# Designing a minibinder against a pentapeptide repeat-containing protein from Bacillales

Target, pentapeptide repeat-containing protein (possibly one domain of it): MEIINQEELIERLKLHRVWIKSIGDQGKKLGVDEIDFRGSDLTGYPLNQAFLTECKFDGMNLCNMGMSSSLLCSSTFKNTNIVNADFYKADVSYADFTNANAQNVRYAKQIVLKQFF

Starting minibinder, 90 residues: NDENLTEEEKIEQARVAVDLLKKVLEKEPDIEDAVAKFIYRMLRRLKGVELNEEAKEILKKVKEKIEKSMPEDDEEKKKALKLIDELLSQ

Folding the sequences together gives this model.
């Protein structure tokens, strides 16, 4: 799993935020695989509609994070604060939420959440 | 590549990989590098496992999508296409 350069990550997150706000007209959709996000501060950078397969978010504070319609398959959120996070229509198939703090999490009917509770 | 996996674990890992390939086909029209890397890793999990007709059809669709959406000289494209051909011929 790759450790991501923080300056590169922030630049890509900014482009993704523009992509969301412009409804795909500007910026660039975020797509990463096998990326370790630990140690990053994602405050202000939503992950809605991002491609985020087999990524590690363990132990992070993702309170109030936008993740709707993202593809999060096989990603891990062990011991993660996801209070008030929005996973509506996100695909979290095979994801690991062991010991996540998931109060008031919004999620789609199609999501199968293992060990969420 | 965990060589200590039981045959049942290998079959389950392959079933999950096929399911994940289906999800990528449905949701990702144009993402190149990360999608290709993920696809290649899922394809490797199919090695040495008998594929049913549904799985083979999914591999053919993955092959078509890679051929249409990636540059001819892309290294991830070449690796994925070679592996798909190997899997369909095993």
């Amino acid at each position: 799993m790759e450790i991501i350069n923080q300056e590169e990550l922030i630049e890509r997150l900014k482009l993704h935020r523009v992509w969301i706000k412009s409804i795909g007209d500007q910026g660039k959709k975020l797509g990463v695989d096998e990326i370790d996000f630990r140690g990053s501060d994602l405050t202000g950078y939503p992950l809605n509609q991002a491609f985020l397969t087999e990524c590690k978010f363990d132990g992070m504070n993702l309170c109030n994070m936008g993740m709707s319609s993202s593809l999060l398959c096989s990603s891990t959120f062990k011991n993660t604060n996801i209070v008030n996070a929005d996973f509506y229509k996100a695909d979290v198939s095979y994801a690991d939420f062991t010991n996540a703090n998931a109060q008031n999490v919004r999620y789609a009917k199609q999501i199968v959440l293992k060990q969420f509770f | 590549n965990d060589e200590n996996l039981t045959e049942e674990e290998k079959i389950e890992q392959a079933r999950v990989a096929v399911d994940l390939l289906k999800k990528v086909l449905e949701k990702e029209p144009d993402i190149e590098d990360a999608v290709a890397k993920f696809i290649y890793r899922m394809l490797r999990r199919l090695k040495g496992v008998e594929l049913n007709e549904e799985a083979k059809e999914i591999l053919k669709k993955v092959k078509e999508k890679i051929e249409k959406s990636m540059p001819e000289d892309d290294e991830e494209k070449k690796k994925a296409l070679k592996l798909i051909d190997e899997l369909l011929s095993q």

Nothing here was measured in a lab: the complexes were modelled by computer, and the designs were compared by how well those modelled interfaces scored.

## Helix 1 and helix 2 against the target

The first design carried two mutations, K27H and R41Q. Lys27, on the binder's helix 1, packed against the target's Leu71. Arg41, on helix 2, formed salt bridges with the target's Asp33, Glu34 and Glu54. The pair scored below the starting design, which stayed the working design. His27 kept Leu71 and added a hydrogen bond to the backbone of Ser69, but Gln41 kept only a hydrogen bond to Glu34. Losing a positive charge beside three acids may have cost more than the new bond returned, though the two changes were not separated.

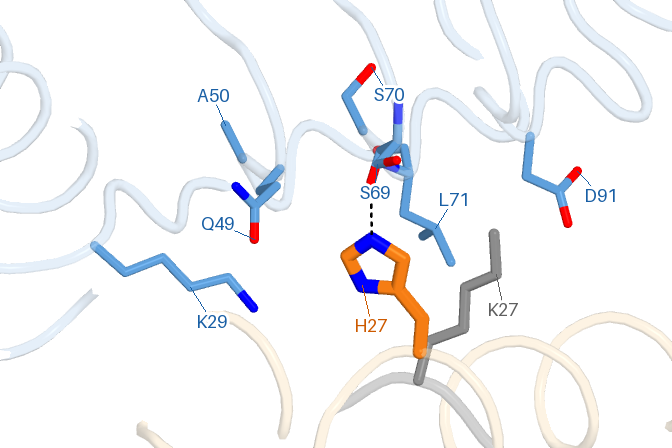
K27H near the target's Ser69, Leu71 and Asp91, with the old side chain in gray, the new one in orange and the target's residues in blue. These views use one predicted model apiece and draw its polar contacts as dashes; a bond that most other predictions lack is treated as absent in the text.

The next design combined V16M and R41N. Val16, on helix 1, packed on the target's Tyr94, and Arg41 held the same three acids as before. The result was a near tie, so the working design was kept. Met16 still packed on Tyr94, and Asn41 made hydrogen bonds to Asp33, Glu34 and Glu54. Lys27 also picked up a salt bridge with Asp91. Hydrogen bonds to all three acids perhaps made up for the lost charge, but with two mutations that remains a guess.

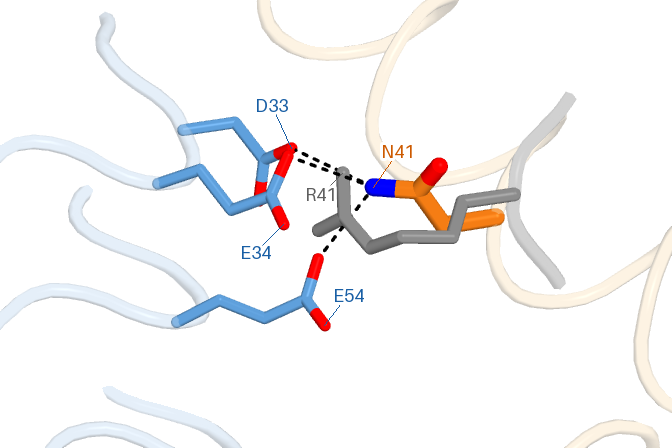
R41N beside the target's Asp33, Glu34 and Glu54.

## Tyr94 and the loop between the helices

D19Q changed a helix 1 residue that both hydrogen-bonded to and packed on the target's Tyr94. This mutation was predicted to destabilize the complex, and it was dropped. Gln19 was left with only marginal contact with Tyr94, even as Lys27 gained a salt bridge with Asp91. Gln is polar and could in principle hydrogen-bond too, so the likeliest reason is that its longer, uncharged side chain suited this spot less well than Asp.

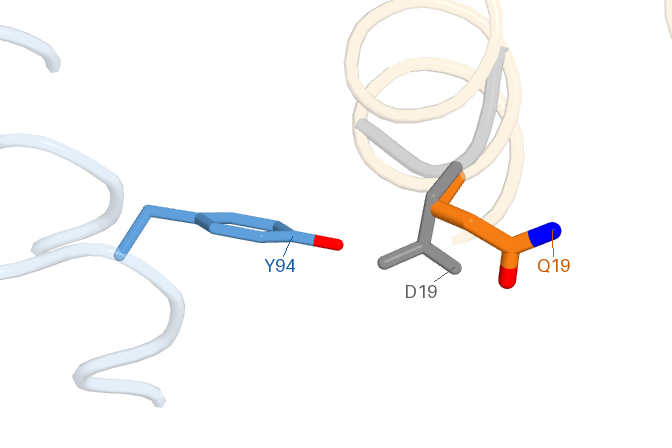
D19Q next to the target's Tyr94.

I31D fell in the loop joining the two helices, where Ile31 had no steady contact with the target. The design ranked lower than the working design and was not carried forward. Asp31 formed a salt bridge with the target's Arg12 and packed on Gly31, and a few neighboring binder residues gained contacts as well. Meanwhile the binder's Glu28 lost both its salt bridge with Lys29 and its packing on Phe51. A second acid in the loop may have disturbed Glu28's arrangement, which would fit the drop despite the gains.

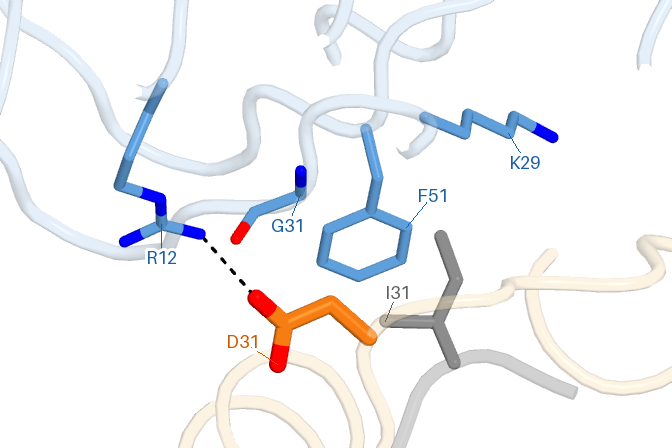
I31D with the target's Arg12, Lys29, Gly31 and Phe51.

## The far end of helix 1

K23R swapped one positive side chain for another on helix 1. Lys23 made a salt bridge with the target's Asp91, and it hydrogen-bonded to and packed on Ser93. Predicted binding was essentially unchanged, and the working design kept Lys23. Arg23 made the same set of contacts, as might be expected when the charge is preserved.

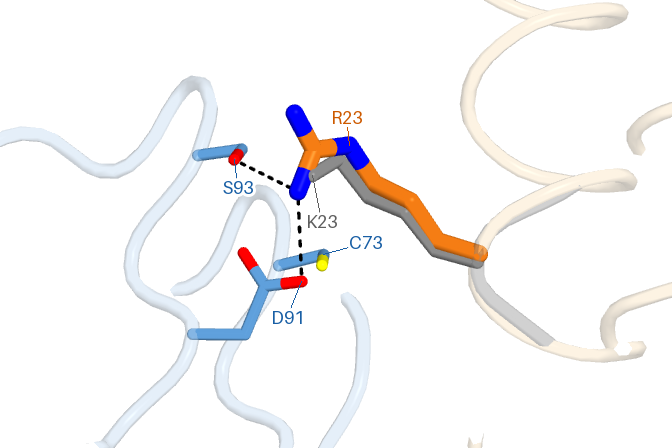
K23R near the target's Cys73, Asp91 and Ser93.

E28L replaced an acid at the end of helix 1, where the loop begins. Glu28 paired with the target's Lys29 and packed on Phe51. Scores came out below those of the working design, so Glu28 stayed. Leu28 still packed on Phe51, but the salt bridge with Lys29 was gone, and so was the one between the binder's Lys23 and Asp91. A greasy side chain can cover an aromatic ring, yet it cannot answer a lysine's charge, which is probably part of the loss.

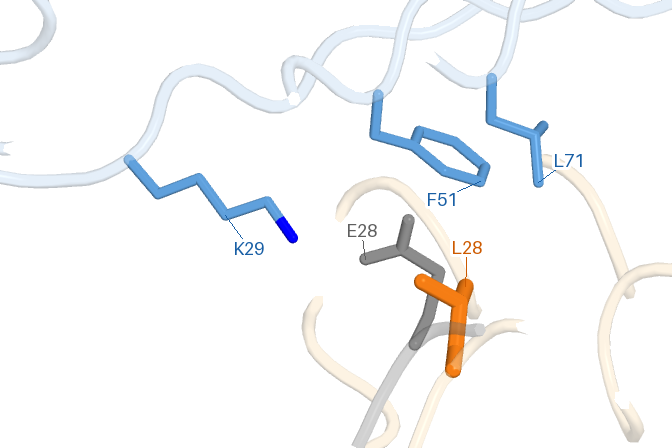
E28L beside the target's Lys29, Phe51 and Leu71.

K27R returned to the helix 1 residue that packed on the target's Leu71, this time keeping its positive charge. The design ranked better, and Arg27 became part of the working design. It still packed on Leu71, and it added a salt bridge with Asp91 and hydrogen bonds to the backbone of Ser69 and Lys89. Arginine's larger charged group can form several polar contacts at once, a plausible source of the gain.

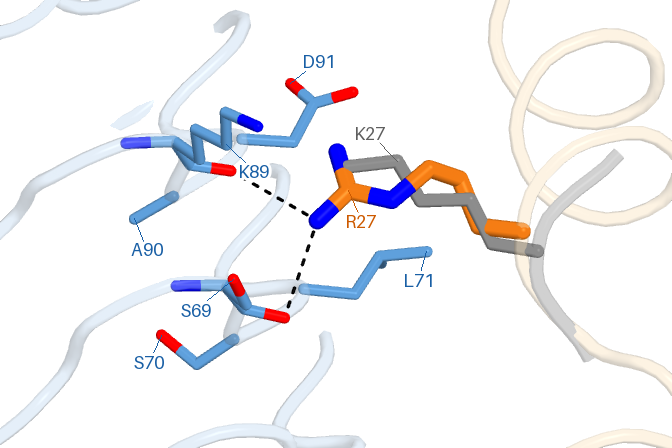
K27R with the target's Ser69, Leu71, Lys89 and Asp91.

## From the edge of helix 1 to Phe51

R15K altered a helix 1 residue that only grazed the target's Tyr94. The outcome was about level with the working design, and Arg15 was retained. Lys15 had no steady contact with the target. Since so little was there to lose, a flat result is unsurprising.

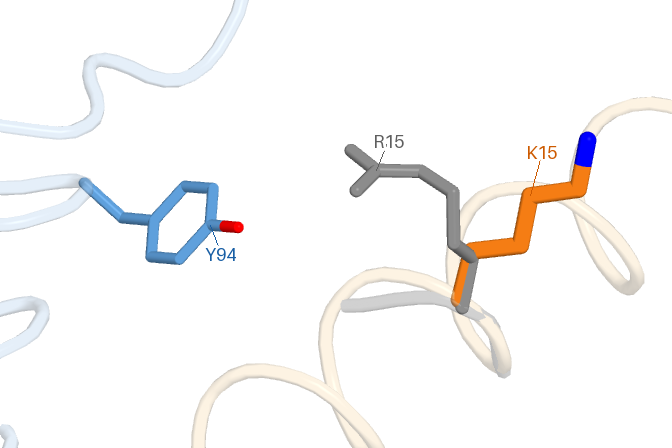
R15K and the target's Tyr94.

E28R reversed the charge at the position that held the target's Lys29 and packed on Phe51. This one ranked far worse and was discarded. Arg28 kept no steady contact with the target, and the packing that the binder's Arg41 gained on Glu54 did not compensate. Placing a positive charge near Lys29 would be expected to cause repulsion where there had been attraction.

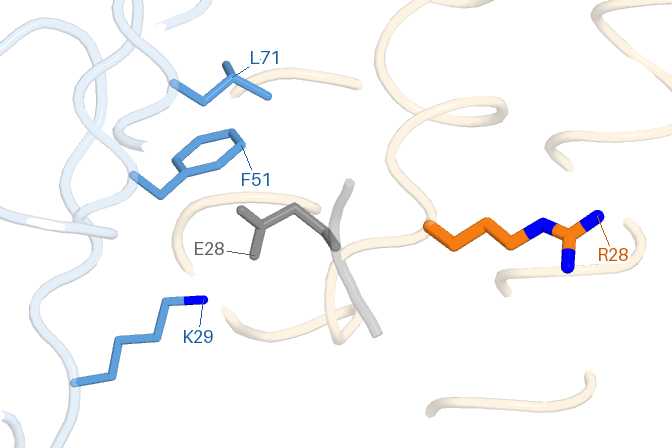
E28R near the target's Lys29, Phe51 and Leu71.

A34L enlarged a small residue on helix 2 that packed on the target's Gly31, Val32 and Phe51. The complex was predicted to be strongly destabilized, and Ala34 was kept. Leu34 touched Gly31 and Phe51 but no longer Val32, and the binder's Arg27 lost its packing on Leu71. The bulkier side chain probably did not fit the close approach that alanine allowed.

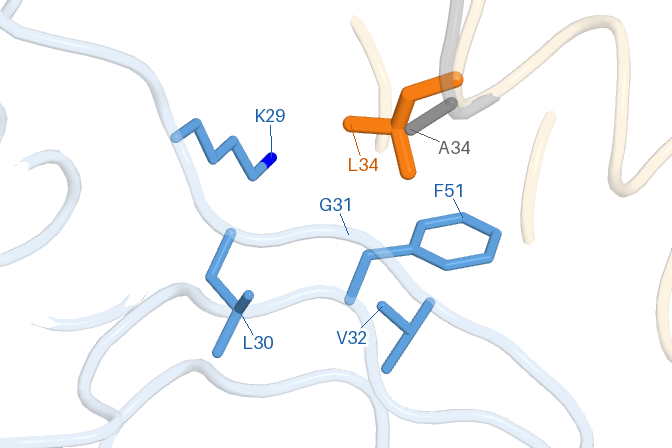
A34L with the target's Gly31, Val32 and Phe51, the old binder laid onto the new pose.

## Charged and polar contacts along the interface

R27N tested a short, neutral side chain in place of Arg27, which bonded to the backbone of the target's Ser69 and Lys89, paired with Asp91 and packed on Leu71. Predicted binding was weaker, and Arg27 remained. Of those contacts, Asn27 kept only the packing on Leu71. It is shorter and carries no charge, which fits the loss of the salt bridge and of the longer-reaching hydrogen bonds.

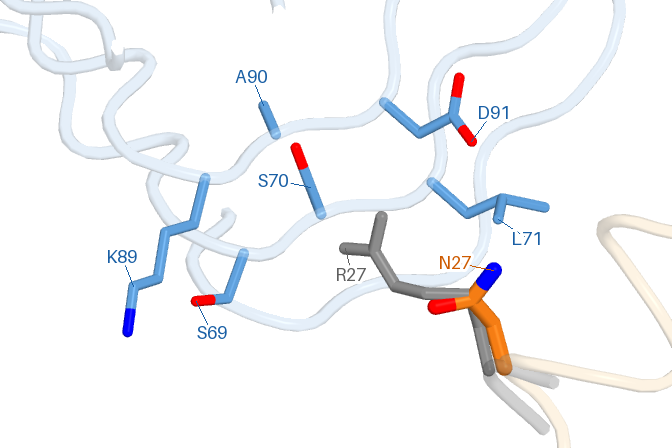
R27N beside the target's Ser69, Leu71, Lys89 and Asp91.

E28M put a flexible, nonpolar side chain where Glu28 paired with the target's Lys29 and packed on Phe51. The design ranked worse than the working design, and Glu28 held its place. Met28 packed on Phe51 but made no salt bridge with Lys29. The missing negative charge is the simplest explanation.

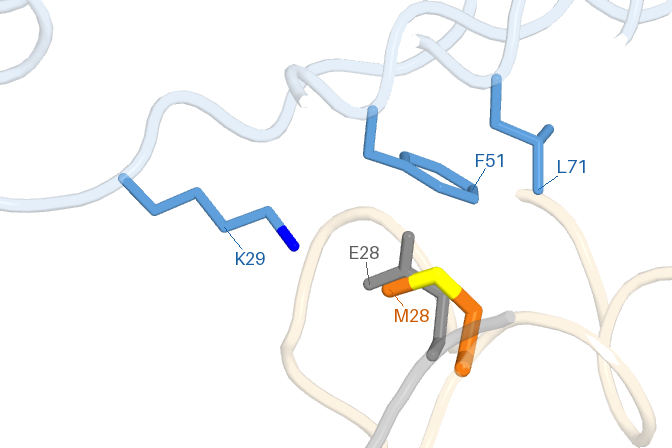
E28M with the target's Lys29, Phe51 and Leu71.

The following design joined K23R and R41K, each exchanging one positive residue for another. Lys23 touched the target's Asp91 and Ser93, while Arg41 paired with Asp33, Glu34 and Glu54 and packed on Glu34. Together they ranked higher, and both entered the working design. Arg23 kept the earlier contacts and also packed on Asp91, although it sat close to the like charge of Lys114. Lys41 held all three acids, and the binder's Lys37 gained a salt bridge with Asp33. That extra pairing may have helped, but the contacts do not show which mutation deserves the credit. K23R alone had made no difference earlier, when residue 27 was still lysine.

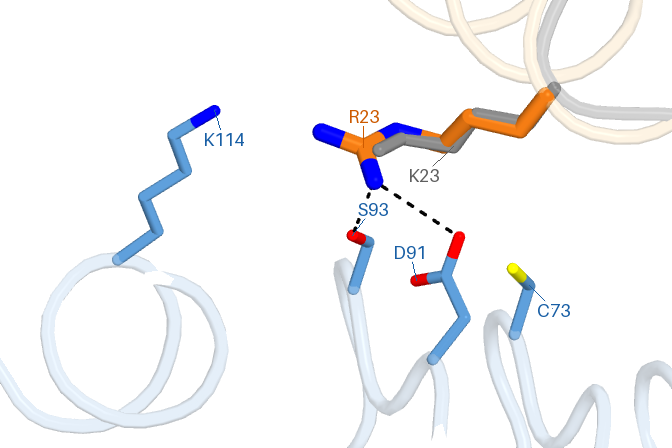
K23R near the target's Asp91, Ser93 and Lys114.

## Val35 and the end of helix 1

V35P changed a residue near the start of helix 2 that packed on the target's Phe51. It scored about the same as the working design, which kept Val35. Pro35 still packed on Phe51, and the binder's Val24 joined it there, while Lys37 lost its salt bridge with Asp33. Proline often disturbs helices but is better tolerated near their starts, which may be why so little changed.

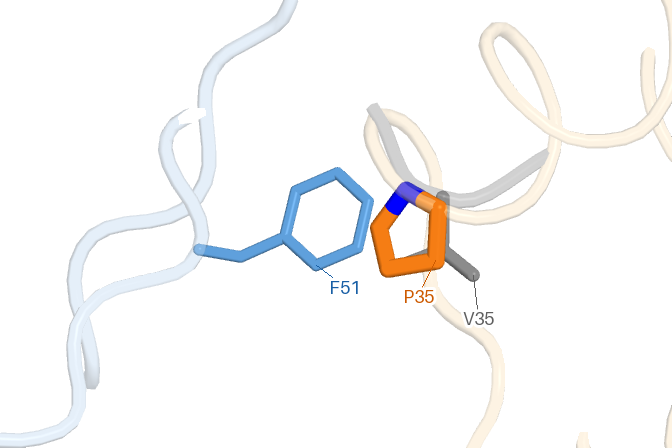
V35P against the target's Phe51.

R23T removed the long, charged side chain that paired with the target's Asp91 and both packed on and hydrogen-bonded to Ser93. The design ranked lower, and Arg23 was kept. Thr23 packed on Leu71 instead and reached neither Asp91 nor Ser93. Being short and neutral, threonine could not replace the salt bridge, and relief from nearby Lys114 evidently did not make up for it.

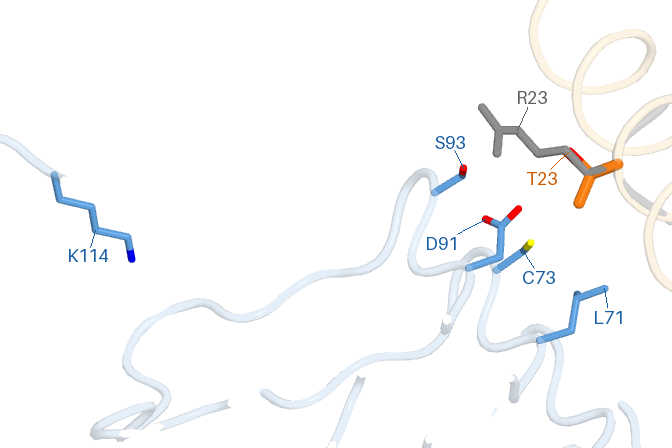
R23T with the target's Leu71, Asp91, Ser93 and Lys114.

R27L and E28I were made together, replacing two neighboring charged residues with greasy ones. Arg27 made its polar contacts with the target's Ser69, Lys89 and Asp91 and packed on Leu71; Glu28 paired with Lys29 and packed on Phe51. Predicted binding was much weaker, and neither mutation was kept. Leu27 packed on Leu71 and Asp91, and Ile28 on Phe51 and Leu71, but every salt bridge and hydrogen bond from these two positions was lost. Contacts made by the binder's Arg23 and Lys37 also shrank. Added greasy packing apparently could not pay for the lost polar contacts, though the pair leaves each share unknown.

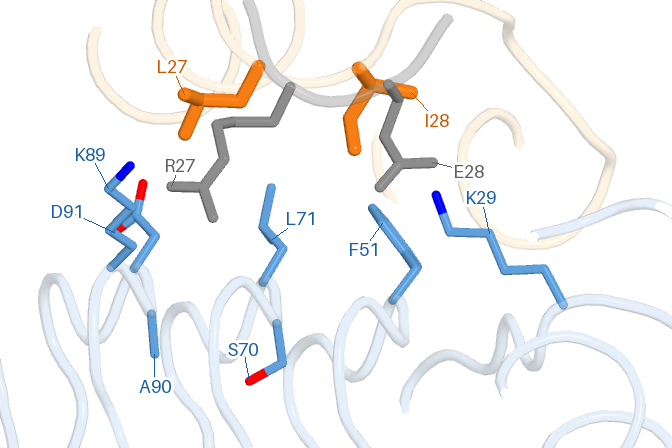
R27L and E28I near the target's Lys29, Phe51, Leu71 and Asp91.

## What this target wants from a binder

The best design overall was the working design carrying K27R, K23R and R41K, which ranked better than the starting design.

Final minibinder: NDENLTEEEKIEQARVAVDLLKRVLEREPDIEDAVAKFIYKMLRRLKGVELNEEAKEILKKVKEKIEKSMPEDDEEKKKALKLIDELLSQ

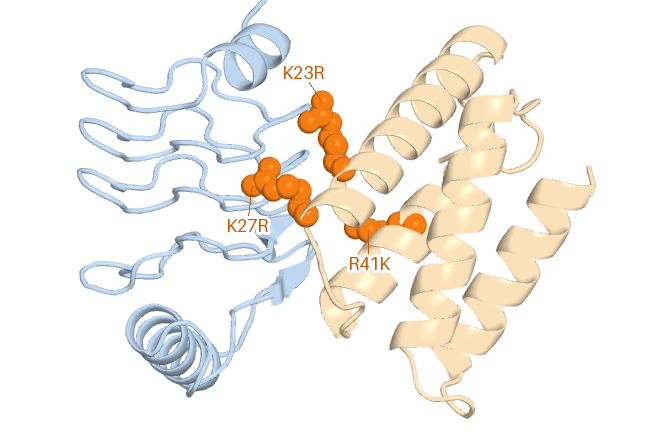
The whole final complex, with the target in pale blue, the binder in pale orange and the side chains that differ from the start as orange spheres.

The predictions favor a binder that matches this target's charges and stays slim where the surfaces come close. On helix 1, position 27 favors arginine, which can pack on Leu71 while reaching Asp91 and nearby backbone; asparagine fell short, and histidine and leucine did so only alongside other mutations. Position 23 favors a long positive side chain for Asp91 and Ser93, with lysine and arginine alike when compared directly, and threonine a poor substitute. Position 19 favors aspartate against Tyr94.

Position 28 favors glutamate, which answers Lys29 and covers Phe51. Leucine and methionine kept the packing but still ranked worse, and arginine fared far worse. Position 34 favors alanine, and leucine there is best avoided, as is aspartate at position 31.

At position 41, facing Asp33, Glu34 and Glu54, lysine served well in the final design, but its own effect was never isolated, and asparagine drew level in company with V16M. Positions 15 and 35 tolerated the changes tried, so they look like freer places to vary. Leu20, Lys37, Phe38 and Arg45 also touch the target in the final model, but none was mutated, so their importance remains open.